# Fitting a minibinder to an AraC/XylS-type protein

How can a small helical protein cover a surface that mixes oily patches with charged side chains and exposed backbone? It must displace water from the nonpolar parts while leaving the polar groups with partners. Here the surface belongs to an HTH araC/xylS-type domain-containing protein from Bacteroidota, and the minibinder has 68 residues, forming two helices and a short tail. All structures and binding outcomes below come from a predictive model rather than from experiment.

Target sequence: MQELQPEYNQFRISVPIEFESIFSHFYFAENNSDQPVTKTLLPTFQTILLFCFGKNASMKTKEKTIISVDKCITFGPIRHSFEYTLPSKTSILVANFKDDAFYRFFGKAMISNHFAIHPDQLLTENCFTDLWYELSQINSTQEQVNHILKFSQPYVQDQDSTSQLLSNFKDENVNPIKAIAEKTNQSERNIQLKQKEKFGYSSKEINRYNRFLKAIHLIEKEIENQHKVEWFNIINECNYYDQSQLIHDFKHFLSIPPSQYVKFQQDICNPRSE

Starting binder: MTFLQRLMEEGSEEVDALDAQIAEAKRRLKADGSEASARELERLRQRRREVAQQFLNRLSEFLRGGFQ

The predicted pose of the binder on its target:
Amino acid sequence: MQELQPEYNQFRISVPIEFESIFSHFYFAENNSDQPVTKTLLPTFQTILLFCFGKNASMKTKEKTIISVDKCITFGPIRHSFEYTLPSKTSILVANFKDDAFYRFFGKAMISNHFAIHPDQLLTENCFTDLWYELSQINSTQEQVNHILKFSQPYVQDQDSTSQLLSNFKDENVNPIKAIAEKTNQSERNIQLKQKEKFGYSSKEINRYNRFLKAIHLIEKEIENQHKVEWFNIINECNYYDQSQLIHDFKHFLSIPPSQYVKFQQDICNPRSE
Amino acid sequence: MTFLQRLMEEGSEEVDALDAQIAEAKRRLKADGSEASARELERLRQRRREVAQQFLNRLSEFLRGGFQ
């Protein structure tokens, strides 16, 4: 028996393994309520391709600019939070490009454009407008994703070897730029330029983001294991210079101080009555 | 107030309310020792676990980004 439809329905859609180097996942949301629904999108450092069905979704930036989505839009890499609104009877299907896959598909990482654009502006034809019409006639979200995957496959260029090393770099304690420059006998400047050109963000930006994610995970681990947070341990383990830098990252990414995040985690994980 | 601030405030408020109810249910069980009081305490504990997990799931979804 199928579950009752929620007024706001959303879910993640995984991709087949042969597409995992191109897309991390797809995302679907629909607003079945009679009121607009506003959500916040946090930084992911991914570029998205979004298809909108029904009414026009909208996006609001920190600068208070409002962008209306008519059929489809591409946006990213997402390095700052923004709000988006789905009117009633509106749905979106979002493809999340991984690493440099957007560059391999479009030949640029959106270096020269406005905050968000229609993807046909990157091409000489109405390919994505036509794709939108085809998708609008497909009832199954999974079949819509399958259709996008088939559409995408002939157009994605192979990843070059330096970009492969950047995408696959896993050592959180080593500067990727320095390590890859040494391994490939290239200058650090060349690796930095390639990362910005192909990925659309600098190593400084992604290092700040990854440091913050590490801090989040370590805080959660310490609360789970020890019921409190040792701030000195967080700062040292995550390579912050001081508590002020940690506070700035929390305000930058979450708009809250770290003490507020810790209080919530303690309240949830540590019952007062037990 | 941001979405994250509201989520965290709501979560803390709901678990605080359940913790108060659990504390009262523990006092009643201690006073009367009945199976009814024990079942009520266990029901409240289970609901507390469910509510806590729901808020943790919502936080995780928010931290992974809105298109997760």
């Amino acid at each position: 028996m199928q579950e009752l439809q929620p007024e706001y329905n959303q879910f993640r859609i995984s991709v087949p393994i042969e597409f995992e180097s191109i897309f991390s996942h797809f995302y679907f949301a629909e607003n079945n309520s009679d009121q607009p629904v506003t959500k916040t999108l946090l930084p992911t450092f991914q570029t998205i391709l979004l298809f909108c069905f029904g009414k026009n979704a909208s996006m609001k930036t920190k600068e208070k600019t409002i962008i209306s989505v008519d059929k489809c839009i591409t946006f990213g890499p997402i390095r700052h939070s923004f709000e988006y609104t789905l009117p009633s009877k509106t749905s979106i299907l979002v493809a999340n490009f991984k690493d440099d896959a957007f560059y391999r598909f479009f030949g640029k990482a959106m270096i020269s454009n406005h905050f968000a654009i229609h993807p046909d502006q990157l091409l000489t034809e109405n390919c994505f407008t036509d794709l939108w019409y085809e998708l609008s006639q497909i009832n199954s979200t999974q079949e819509q994703v399958n259709h996008i995957l088939k559409f995408s496959q002939p157009y994605v260029q192979d990843q070059d070897s330096t970009s492969q090393l950047l995408s696959n770099f896993k050592d959180e304690n080593v500067n990727p730029i320095k390590a890859i420059a040494e391994k490939t006998n290239q200058s650090e400047r060349n690796i930095q330029l390639k990362q910005k050109e192909k990925f659309g963000y600098s190593s400084k930006e992604i290092n700040r983001y990854n440091r913050f994610l590490k801090a989040i995970h370590l805080i959660e681990k310490e609360i789970e294991n020890q019921h409190k947070v040792e701030w000195f341990n967080i700062i040292n383990e995550c390579n912050y210079y001081d508590q002020s830098q940690l506070i700035h990252d929390f305000k930058h990414f979450l708009s809250i101080p770290p003490s507020q995040y810790v209080k919530f985690q303690q309240d949830i994980c540590n019952p007062r009555s037990e | 107030m941001t979405f994250l601030q509201r989520l965290m405030e709501e979560g803390s408020e709901e678990v605080d309310a359940l913790d108060a109810q659990i504390a009262e249910a523990k006092r009643r069980l201690k006073a009367d020792g009945s199976e009814a009081s024990a079942r009520e305490l266990e029901r409240l504990r289970q609901r507390r676990r469910e509510v806590a997990q729901q808020f943790l799931n919502r936080l995780s979804e928010f931290l992974r980004g809105g298109f997760q």

At the start, the binder's helices lie against target residues including Leu254, Ile256, Tyr261, Phe264 and Ile268, while its tail sets Phe67 among the target's strands. Each trial mutates the baseline, meaning the best binder so far, and is compared with it.

## The nonpolar face and the end of the tail

Trial 1 combines L7F and L63D, and predicted affinity falls sharply. In the baseline, the binder's Leu7, in the first helix, only grazes target Phe264, while Leu63, in the second, rests against target Leu254 and Tyr261. The model cannot place the mutant reliably. A carboxylate on that nonpolar patch would be costly to strip of water, but the bulkier Phe7 may also contribute.

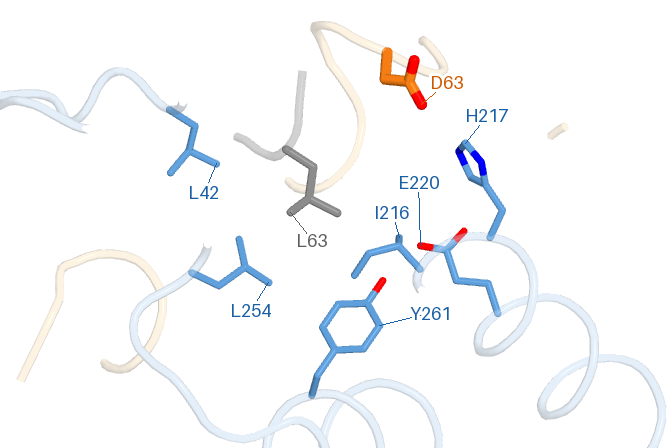
L63D, overlaid on the earlier pose near target Leu254 and Tyr261, with the old side chain in gray, the new one in orange and target residues in blue. Dashes in these pictures mark polar contacts in a single prediction; the text goes by what most predictions agree on, which may be fewer bonds.

Trial 2 pairs M8L with Q68I and ranks far worse. The binder's Met8, in the first helix, lies against target Ile256, Gln260 and Phe264; its terminal Gln68 brushes target Arg12, His25 and Tyr27. No dependable pose emerges, and the effects of branching at position 8 and losing the terminal amide cannot be separated.

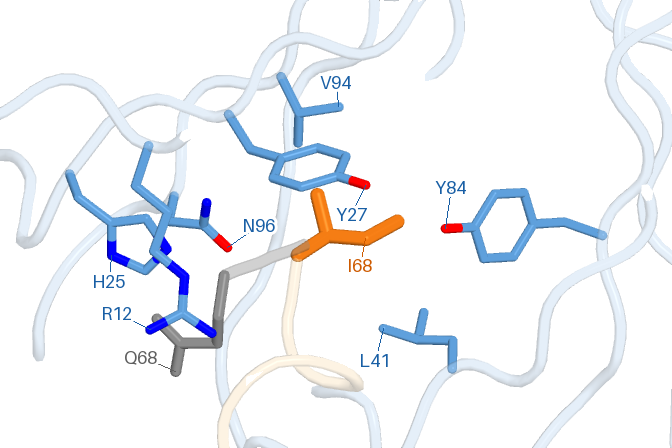
Q68I with target Arg12, His25 and Tyr27.

In trial 3, M8K alone is computed to be strongly unfavorable. The contacts of Met8 give way to an uncertain placement of the binder. Lysine is also long and flexible, so its charge probably suits the surface of target Ile256 and Phe264 poorly. The starting design remains the baseline.

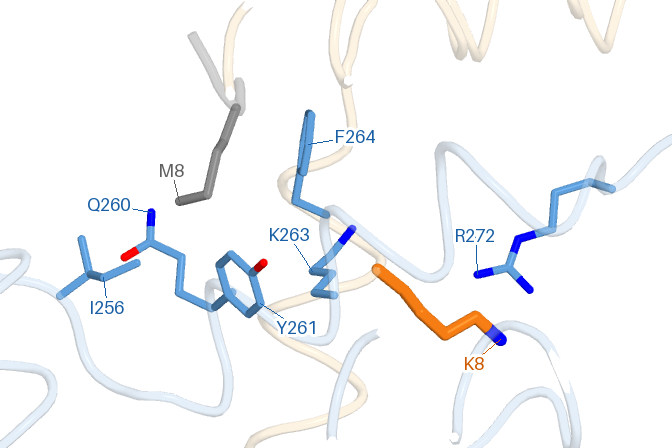
M8K, overlaid on the earlier pose near target Ile256, Gln260 and Phe264.

## The first helix and the strand-facing contacts

Trial 4 makes D16N, which is predicted to bind better and becomes the baseline. The binder's Asp16 has no persistent partner, whereas Asn16 lightly touches target Asp267 and Arg272. Binder Met8 also gains contact with target Tyr261. Removing a negative charge near Asp267 may relieve repulsion, although such faint contacts leave the cause unsettled.

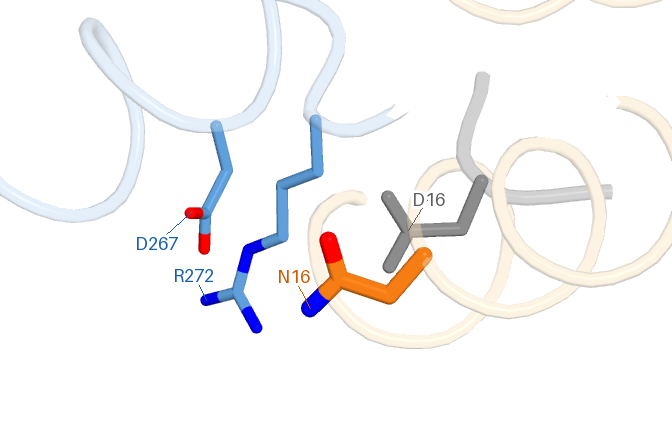
D16N with target Asp267 and Arg272.

With F3E in trial 5, predicted affinity rises, and the mutation is carried forward. Phe3, near the binder's amino terminus, makes no lasting contact. Glu3 rests against target Thr40 and hydrogen-bonds to both its side chain and its backbone. A backbone hydrogen bond also forms between binder Gly66 and target Leu42. The carboxylate appears to supply acceptors that a phenyl ring lacks.

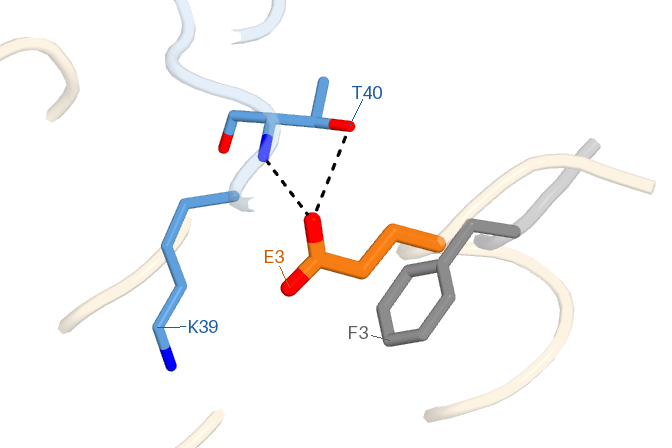
F3E with target Lys39 and Thr40.

Trial 6 introduces E3Q and F67Y, and the pair ranks far worse. Binder Gln3 keeps only the hydrogen bond to the backbone of target Thr40. The baseline's Phe67 hydrogen-bonds through its backbone to target His25 and Asn96, and nestles among Tyr27, Leu41, Ile48, Leu50, Tyr84, Ile92 and Val94. Tyr67 retains only Tyr27, and the bond from binder Gly66 to target Leu42 disappears. This largely nonpolar pocket may not accommodate a hydroxyl, though neither mutation is tested alone.

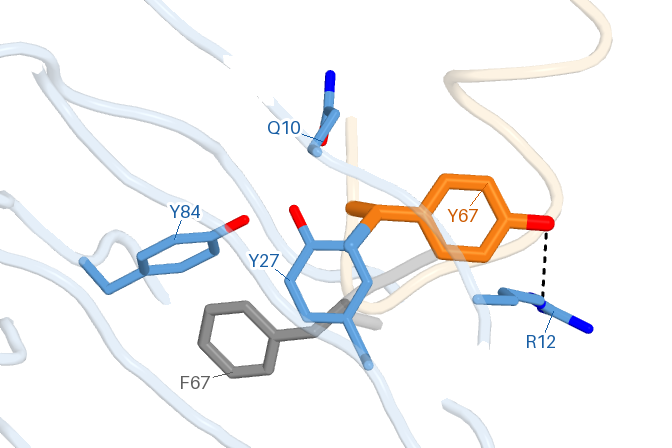
F67Y, with the old binder overlaid on the new pose near target Tyr27 and Tyr84.

A20D, in trial 7, leaves predicted affinity about the same and is not retained. Ala20, in the binder's first helix, has no regular partner. Asp20 forms a salt bridge with target Arg272, and the backbone of binder Asn16 gains a hydrogen bond to that arginine. An exposed ion pair may do little more than repay the cost of displacing water.

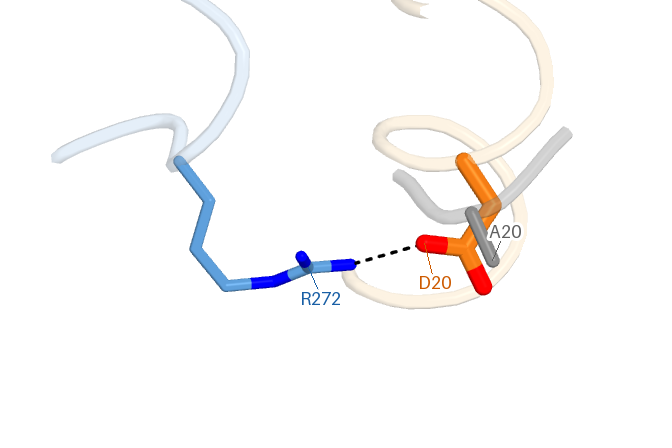
A20D with target Arg272.

Trial 8 tests E3V, and predicted affinity is much lower. Binder Val3 scarcely reaches target Thr40, and its side chain cannot make the hydrogen bonds of Glu3. Together with the earlier comparison against phenylalanine, this suggests that the position benefits from a long side chain that accepts hydrogen bonds.

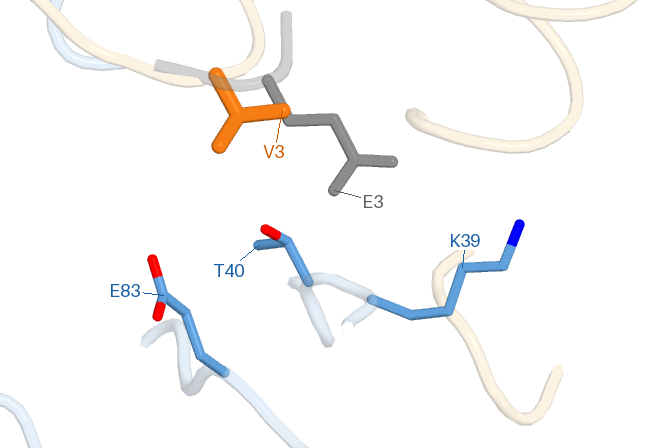
E3V with target Lys39, Thr40 and Glu83.

## The surface around target Tyr261

Trial 9, with L7G and L59H, is predicted to bind far worse. The binder's Leu7 makes only glancing contact with target Phe264, but Leu59, in the second helix, lies against Tyr261 and Phe264. The mutant has no trustworthy pose. Glycine could loosen the first helix, and histidine could bring unwanted polarity to the aromatic patch; either or both may be responsible.

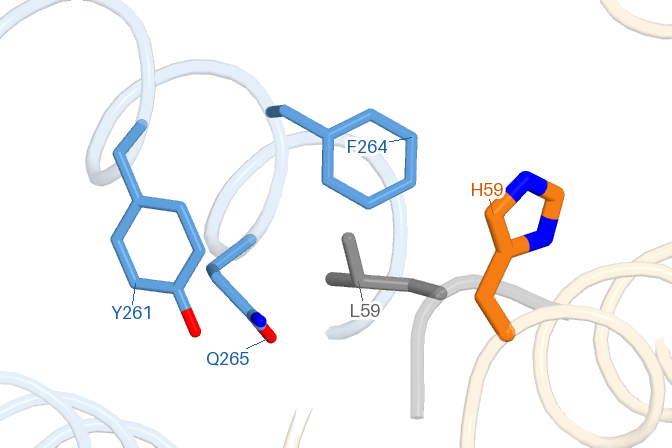
L59H, overlaid on the earlier pose near target Tyr261, Phe264 and Gln265.

In trial 10, Q5L and L63A together rank far worse. In the baseline, binder Gln5, in the first helix, leans on target Ile256, and Leu63 covers target Leu254 and Tyr261. The mutant's placement is uncertain. Alanine is probably too short to cover the same patch, but Leu5 may share in the loss.

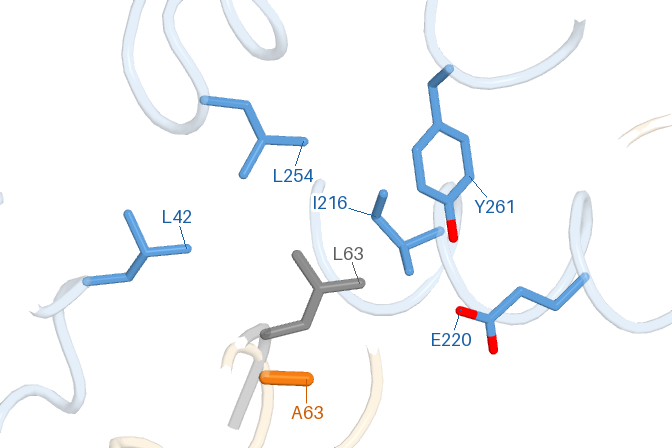
L63A, overlaid on the earlier pose near target Leu254 and Tyr261.

Trial 11 makes L63N alone, and predicted affinity falls steeply. The model again finds no convincing pose. Asparagine approaches leucine in size but presents a polar amide to target Leu254 and Tyr261. The aspartate, alanine and asparagine results are all consistent with a need for nonpolar bulk at binder position 63, and this trial isolates the position.

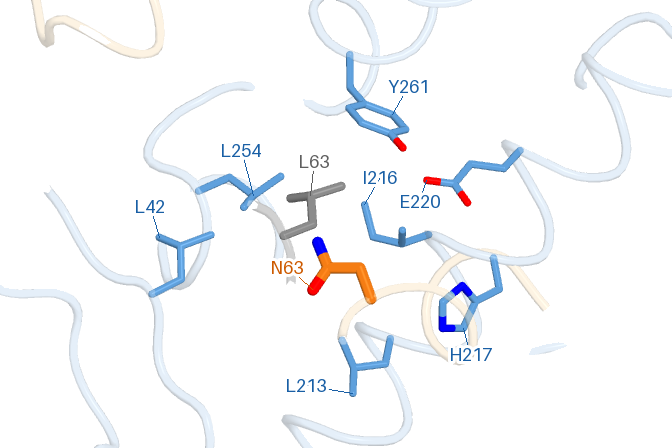
L63N, overlaid on the earlier pose near target Ile216, Leu254 and Tyr261.

R64Q, in trial 12, ranks about level with the baseline, which stays in place. Arg64, late in the binder's second helix, skims target Thr44, while Gln64 skims target Arg12. Neither engages the target closely, which probably explains why the charge matters little.

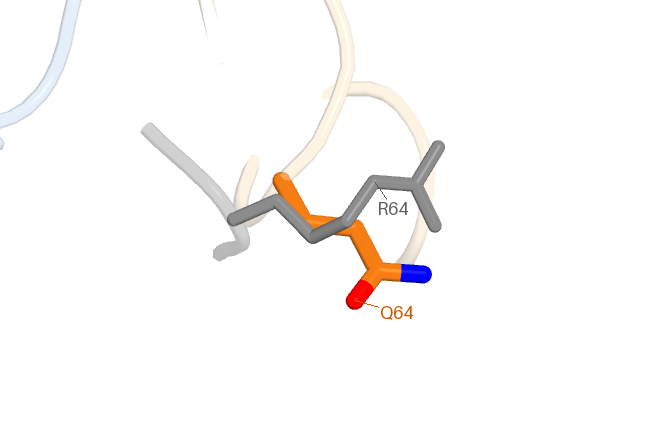
R64Q, with no target residue near enough to be drawn.

Trial 13 makes M8I, and the change is computed to be highly unfavorable. Binder Ile8 keeps target Phe264 but loses Ile256 and Gln260, and binder Ser12 loses its hydrogen bond and packing with target Asp267. New contacts from binder Leu7, Leu56 and Leu59 to target Phe264, Cys269 and Gln265, respectively, do not compensate. Considered alongside leucine and lysine, isoleucine suggests that position 8 suits a chain that is long, unbranched and uncharged.

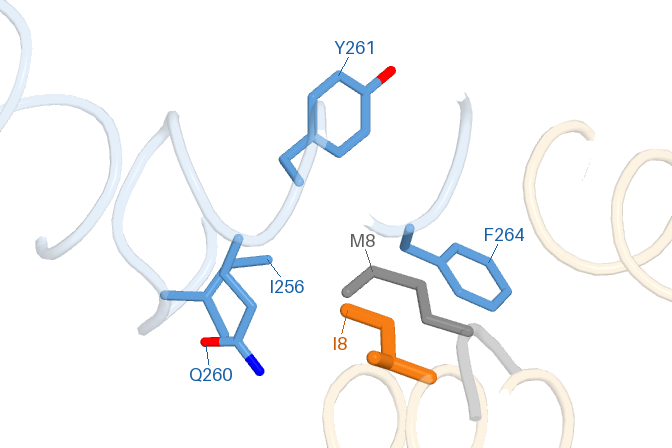
M8I with target Ile256, Gln260, Tyr261 and Phe264.

## The tail and the second helix

With G66S in trial 14, predicted affinity is lower, so glycine stays. In the binder's tail, Gly66 makes a backbone hydrogen bond with target Leu42; Ser66 loses it and merely brushes target Thr44. Glycine may permit a backbone shape or close approach that a side chain hinders.

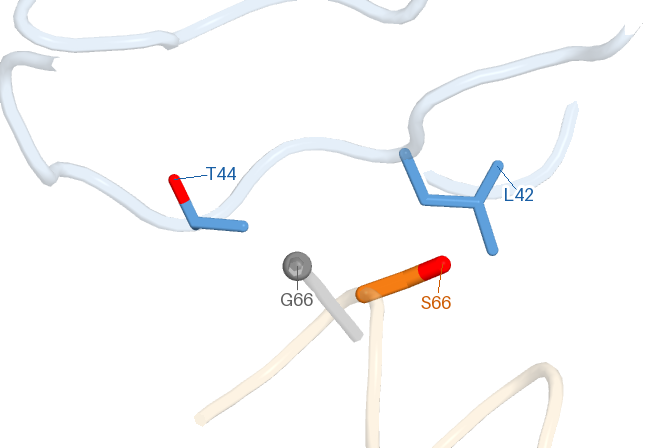
G66S, with the old binder overlaid on the new pose near target Leu42 and Thr44.

Trial 15 combines F55Y and S60R in the second helix; it is predicted to bind better and becomes the baseline. Binder Phe55 only grazes target Phe264 and Ile268, whereas Tyr55 settles against Phe264. Binder Ser60 has no consistent partner, but Arg60 reaches target Glu220 and Glu224 to form salt bridges. Binder Leu63 loses contact with target Tyr261. Closer aromatic packing and complementary charge are both plausible contributors, and their shares are unknown.

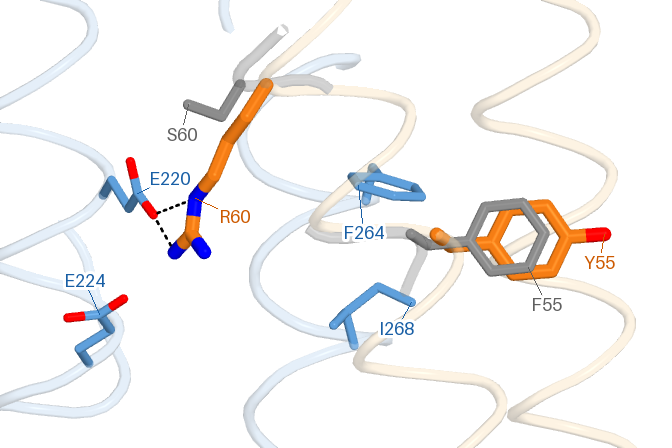
F55Y and S60R with target Glu220, Glu224, Phe264 and Ile268.

## The resulting complex

The best design carries F3E, D16N, F55Y and S60R. It ranks far better than the start, and its interface is predicted with confidence.

Final binder: MTELQRLMEEGSEEVNALDAQIAEAKRRLKADGSEASARELERLRQRRREVAQQYLNRLREFLRGGFQ

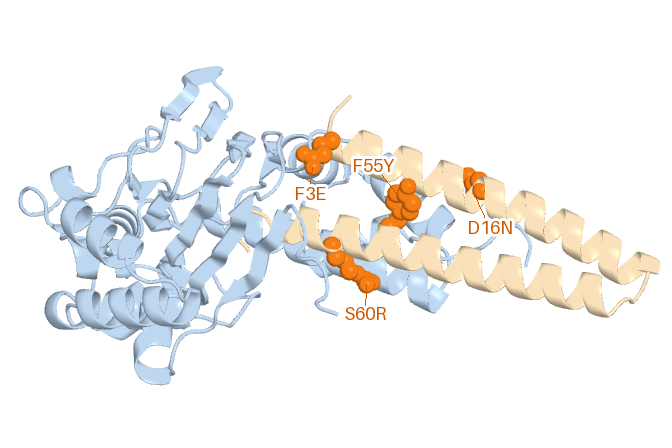
The final complex, with the target in pale blue, the binder in pale orange and the side chains that differ from the start as orange spheres.

## What this target wants from a binder

The predictions favor a nonpolar center: binder Met8 against target Ile256 and Phe264, Leu63 against Leu254, and, on evidence from a paired mutation, Leu59 against Tyr261 and Phe264. In the tail, they favor Gly66 beside target Leu42 and, again from a paired mutation, Phe67 in the pocket among the strands.

Around this center, they favor binder Glu3 hydrogen-bonding to target Thr40, a neutral Asn16 near Asp267, and the combination of Tyr55 on Phe264 with Arg60 facing Glu220 and Glu224. The tested changes at binder positions 20 and 64 make little difference, even where a salt bridge forms.

The changes to avoid, by these predictions, are charge or branching at binder position 8, polarity at 63, a nonpolar residue in place of Glu3, and serine in place of Gly66.